# Minibinder variants against Mucilaginibacter DinB

The target is the damage-inducible protein DinB from Mucilaginibacter.

Target sequence: MENNQIKQQVNHAVEGFTSSASILNHWQGHRRLTRLVIEAFPEEELFNYAIGGMRPFAVMVHEMISIADAGIQDLFHNTSTPLAELSHHSGKCFACTKEEVLNLWDDVTHKIDTLWPLVPQQRFHEMMLAFGKFEGITSDLVLYWIDNEIHHRGQGYVYLRSLEIEPPAFWARY

Starting binder, 77 residues: SKIKKKIDDLIKALANSGGDLKVLDAADKEIAEIQALTAELPDGDDEDDKEKKVEKRAIKIRADTIKELVKAMKAAQ

A model of the two together, with the target as the first chain:
Amino acid sequence: MENNQIKQQVNHAVEGFTSSASILNHWQGHRRLTRLVIEAFPEEELFNYAIGGMRPFAVMVHEMISIADAGIQDLFHNTSTPLAELSHHSGKCFACTKEEVLNLWDDVTHKIDTLWPLVPQQRFHEMMLAFGKFEGITSDLVLYWIDNEIHHRGQGYVYLRSLEIEPPAFWARY
Amino acid sequence: SKIKKKIDDLIKALANSGGDLKVLDAADKEIAEIQALTAELPDGDDEDDKEKKVEKRAIKIRADTIKELVKAMKAAQ
Repeated sequence: MENNQIKQQVNHAVEGFTSSASILNHWQGHRRLTRLVIEAFPEEELFNYAIGGMRPFAVMVHEMISIADAGIQDLFHNTSTPLAELSHHSGKCFACTKEEVLNLWDDVTHKIDTLWPLVPQQRFHEMMLAFGKFEGITSDLVLYWIDNEIHHRGQGYVYLRSLEIEPPAFWARY
Repeated sequence: SKIKKKIDDLIKALANSGGDLKVLDAADKEIAEIQALTAELPDGDDEDDKEKKVEKRAIKIRADTIKELVKAMKAAQ
């Protein structure tokens, strides 16, 4: 009896640690903060300012948009968009104005809100081949997409500080 | 807004549909109504209407996404 109760408690705790709805809320909170960082850049610097051989922030935003857009589509459809077809690898013009960048950011945010609730819960526990190259548990790959956005937002904070612009408060994602 | 609630309710219905063609056909009709209502929203062409422009785009993207989703769900039947 004691072994069964301990086993049930452990299994319940593991299964109930978090939910896909909680991960969605987490991702969207971070995306709201990243959006504020994009907004804080003057338009010229958004496209042209760079430090230490890094890319301009607009290029980093293009990568974040491209990964999230392809990621949410592939997550829902159970497909794998080849890496070479992602827009940030294709060489196509991304956006020419800050307004266009924010619009494209928001488009992906809305696609995530719409498609995420319809992803079968079992899908998150299955193996996925992201972008034709990166094999892993689907939930881990989703976290990688989120981590990529957080990573590059951090670079955006450094850019804003070096331009003597106060970035949004770190906690403004709540 | 009433349109955002219609979208949220439609997503719930689709999540519970199990691919039922009656639900998918009803969703097509509902999304067409949502798209028509969205088209009549203010475009937000000036600075004072920027919030309305952002809202209209958000609704349009969500509605278009659901339309493509329903199409894919029907094709999987």

All structures and binding effects here are computed, and none is measured by experiment.

## R62H

R62, on helix 3 of the binder, hydrogen-bonds to target T114. The histidine mutant ranks lower than the starting design, which remains the parent. The model cannot place this mutant reliably, so its contacts are unknown. A rigid ring may fit poorly where a flexible side chain could adapt.

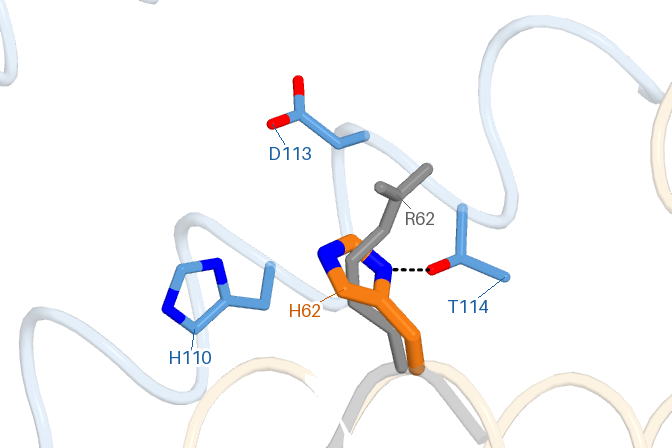
R62H beside target H110, D113 and T114, with the old side chain in gray, the new one in orange and target residues in blue. Each close-up shows one of several predicted models, with close polar atoms joined by dashes; the discussion ignores those that don't recur across predictions.

## I66L

Leucine replaces I66, a helix 3 residue resting against target T114. Predicted affinity rises, and this mutant becomes the parent. L66 touches the same threonine, so the contacts alone do not explain the gain. Leucine's greater preference for helices may contribute.

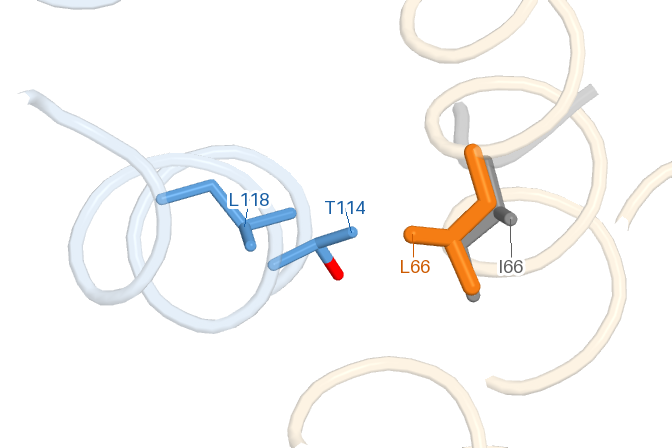
I66L with target T114 and L118.

## I61H

Binder I61, which lies against target D107 and H110 from helix 3, becomes histidine. The mutation is predicted to be strongly deleterious and is dropped. No dependable binding geometry emerges. A wider, polar ring probably suits this space less well than an aliphatic side chain.

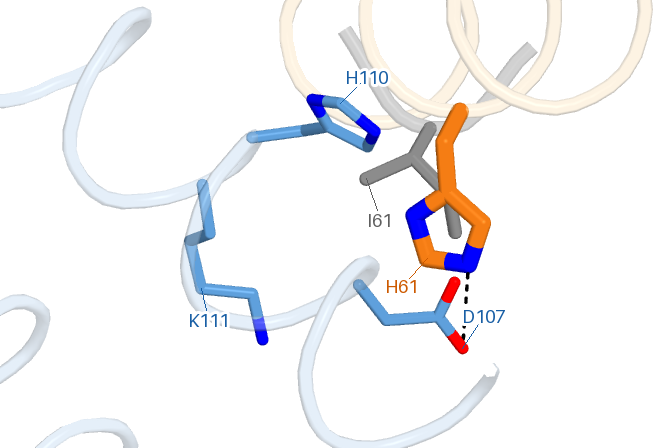
I61H near target D107, H110 and K111.

## R57D

On helix 3, R57 contacts target N103 and forms a salt bridge with target D107. With aspartate here, predicted affinity falls sharply, so the parent stays. The modelled complex is uncertain, but reversing the charge would remove the salt bridge, and the short side chain would probably not reach N103.

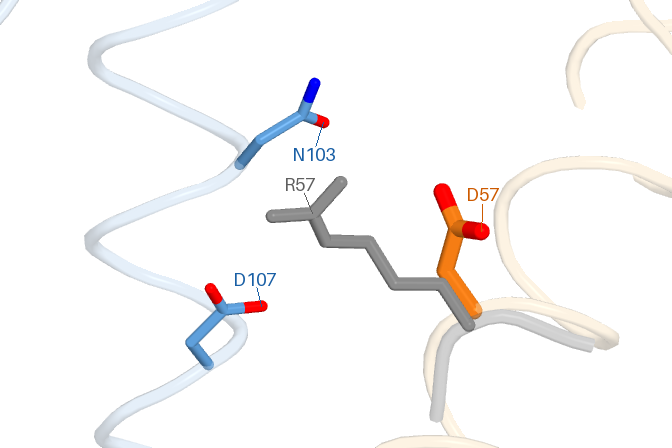
R57D with target N103 and D107.

## K53S

This mutant puts serine in place of K53, the helix 3 lysine that pairs with target E99. The change is predicted to be neutral, and the parent keeps lysine. S53 makes no lasting contact with the target. The salt bridge seems to add little, as is common for ion pairs exposed to water.

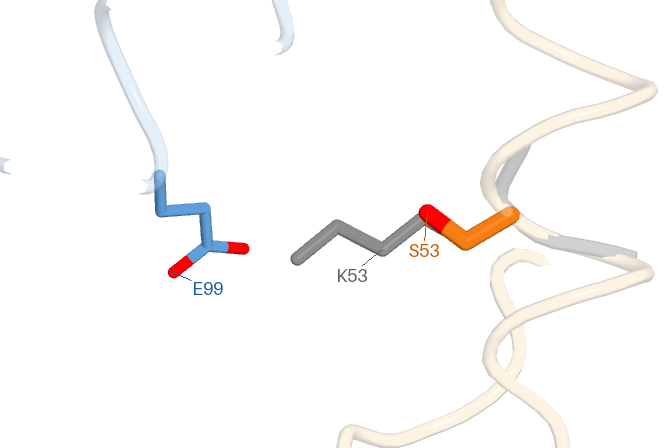
K53S beside target E99.

## A58H

A58 on helix 3 sits against target H110. Histidine at this position is predicted to be damaging and is not carried forward. H58 touches target D106 and H110 and hydrogen-bonds to the latter. These added contacts do not account for the decline; accommodating a larger, polar group may cost more than they return.

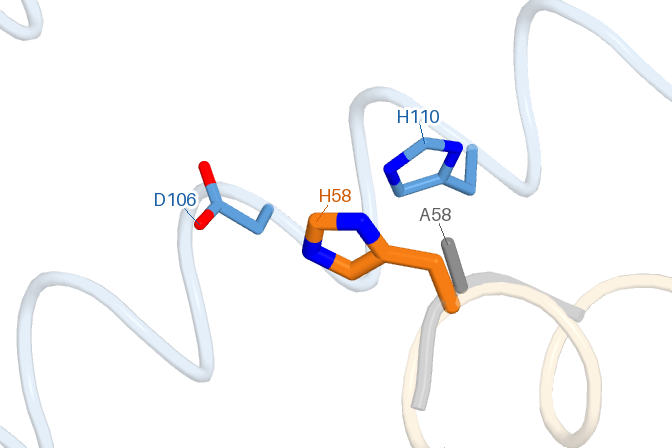
A58H with target D106 and H110.

## A58I

The same alanine, in contact with target H110, now becomes isoleucine. By the model, this mutant is less likely to bind, and A58 stays. Its placement on the target is unresolved. Since both a polar and a hydrophobic replacement fare worse, size is a plausible common cause.

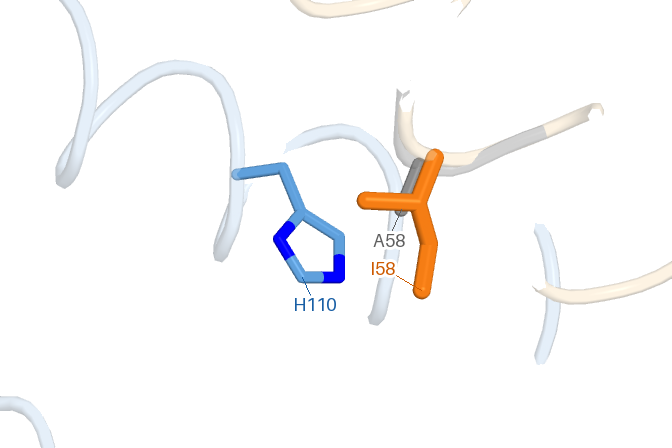
A58I next to target H110.

## R57A

Alanine replaces binder R57, the partner of target N103 and D107. The mutant ranks far lower and is set aside. The model offers no trustworthy arrangement of the two chains. Alanine adds no negative charge, which suggests that losing arginine's reach and positive charge is enough to do serious harm.

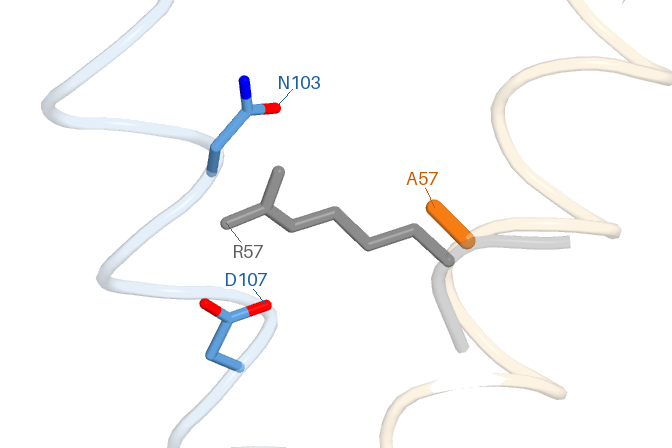
R57A with target N103 and D107.

## A58F

Phenylalanine takes the place of binder A58, whose methyl group meets target H110. Predicted affinity falls steeply, leaving the parent unchanged. The structure is too uncertain for new contacts to be assigned. The largest of the three replacements does worst, consistent with limited room opposite the target histidine.

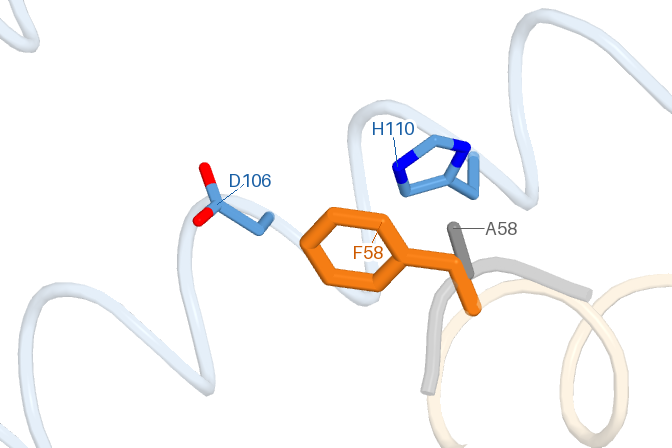
A58F near target D106 and H110.

## I61V

Valine shortens binder I61, which touches target D107 and H110, by one carbon. This mutation is predicted to be beneficial, and the parent becomes I66L+I61V. V61 keeps both contacts and also meets target K111. A smaller side chain that is still hydrophobic may let helix 3 settle more comfortably against the target.

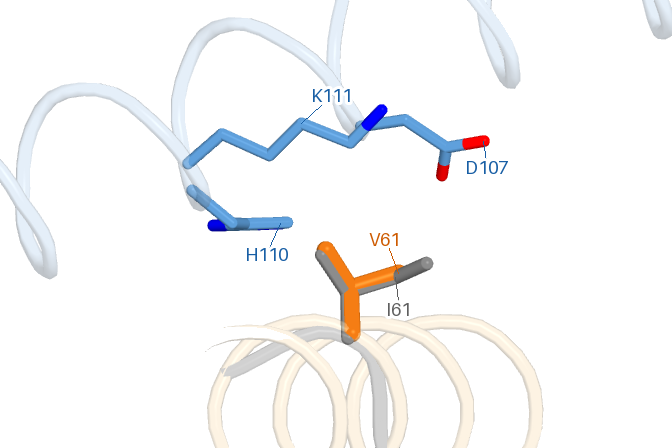
I61V with target D107, H110 and K111.

## L69A

Further along helix 3, L69 contacts target F76, L115 and L118 in the parent. The alanine mutant ranks far higher, making I66L+I61V+L69A the parent.

A69 touches only F76. Elsewhere, binder M73 gains a contact with F76, while binder I11 loses its contact with L118. Leucine looks well matched to this hydrophobic patch, but its bulk may hold the helix away. Trimming it plausibly lets the binder shift and bring M73 to the aromatic ring.

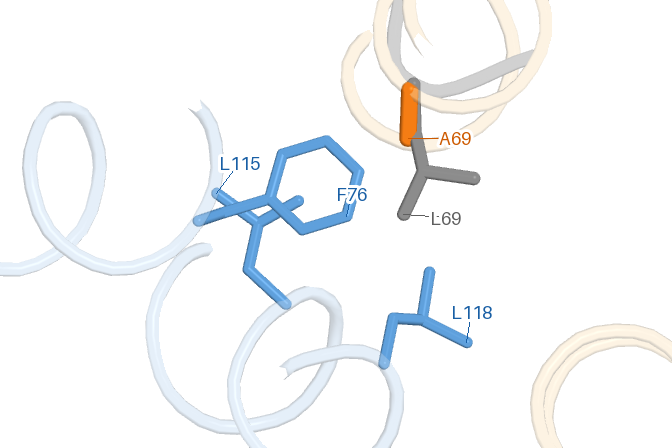
L69A beside target F76, L115 and L118.

## I11Y

On helix 1 of the binder, I11 rests against target T114 and P117. Tyrosine here is predicted to be highly damaging, so isoleucine is retained.

Y11 contacts and hydrogen-bonds to T114, and also hydrogen-bonds to the backbone of target D113 and T114. The P117 contact disappears, as do the salt bridge from binder K53 to target E99 and the hydrogen bond from binder R62 to T114. The large ring may gain its local bonds at the price of displacing helix 3.

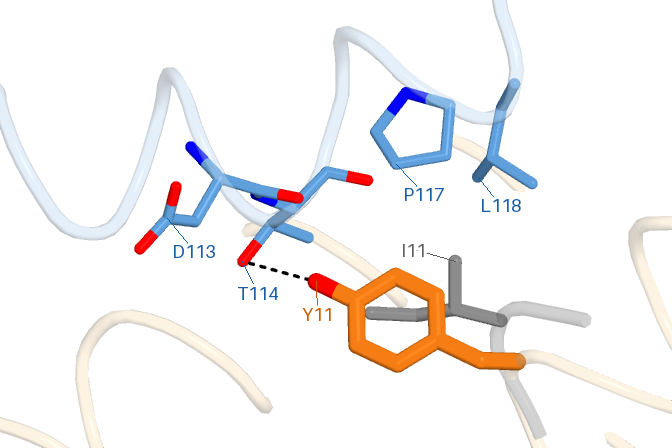
I11Y with target D113, T114, P117 and L118.

## V61D

In the current parent, V61 lies against target D107 and K111. Changing it to aspartate lowers predicted affinity, and valine stays. D61 touches and hydrogen-bonds to target H110, but its negative charge sits close to that of D107. Binder R57 also loses a salt bridge that it makes with target E100 in the parent. Repulsion between the aspartates probably outweighs the new hydrogen bond.

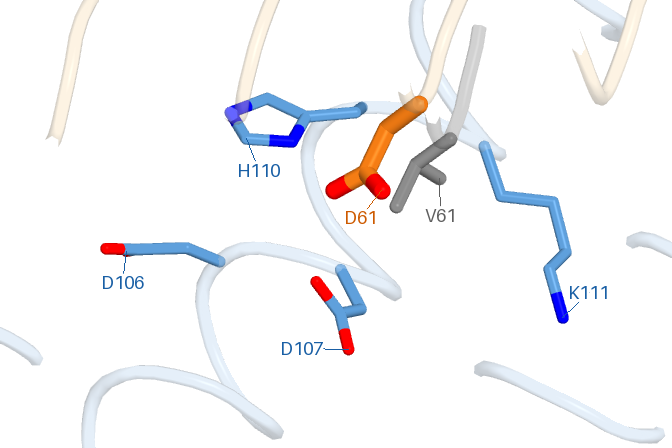
V61D among target D106, D107, H110 and K111.

## R62S

Serine replaces binder R62, which now leans on target H110 as well as hydrogen-bonding to target T114. The mutant ranks about level with the parent and is not adopted. S62 only grazes those two residues. Arginine's contacts therefore appear dispensable, and the R62H result may reflect a poor fit of histidine itself, although the two mutants have different parents.

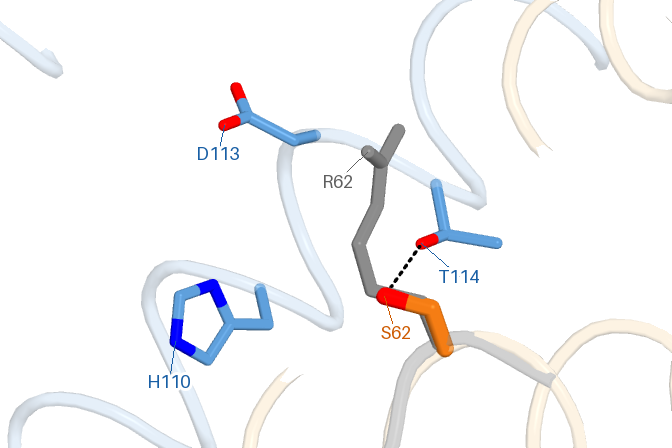
R62S with target H110, D113 and T114.

## I11F

Binder I11, in contact with target T114 and P117, becomes phenylalanine. The model finds this mutant less likely to bind, and the parent is kept. F11 touches target P117 and L118 but not T114. Binder K53 loses its salt bridge to target E99, and binder R62 no longer lies against target H110. As with tyrosine, an aromatic ring on helix 1 seems to disturb the seating of helix 3.

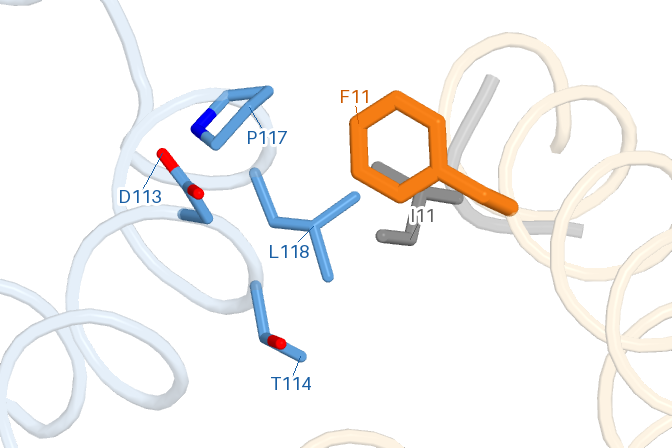
I11F near target D113, T114, P117 and L118.

## Final design: I61V+I66L+L69A

The best design carries I61V+I66L+L69A. It ranks far higher than the start, and its interface is predicted with confidence.

Final sequence: SKIKKKIDDLIKALANSGGDLKVLDAADKEIAEIQALTAELPDGDDEDDKEKKVEKRAIKVRADTLKEAVKAMKAAQ

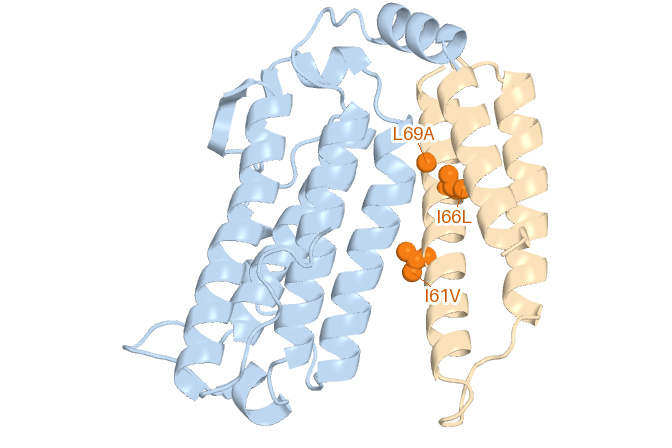
The whole final complex, with the target in pale blue, the binder in pale orange and the side chains changed by I61V+I66L+L69A as orange spheres.

## What this target wants from a binder

The predictions favor an interface carried by binder helix 3, with a long, positive side chain at 57. Arginine there pairs with target E100 and D107 and contacts target N103. Binder K53 and R62 appear less important, since serine is predicted to be tolerated at either.

Along the same face, the model prefers compact nonpolar residues: alanine at 58 against target H110, valine at 61 against target D107 and K111, and alanine at 69 against target F76. Leucine is preferred to isoleucine at 66, beside target T114. Binder T65 meets target T114 and L115, and binder M73 meets target F76, but neither is tested by mutation. On helix 1, isoleucine at 11 suits target T114 and P117.

The predictions argue against shortening R57 to alanine or aspartate, enlarging A58, placing histidine or aspartate at 61, placing histidine at 62, or using an aromatic residue at 11. On this surface, a side chain of suitable size appears to matter more than extra contacts or hydrogen bonds.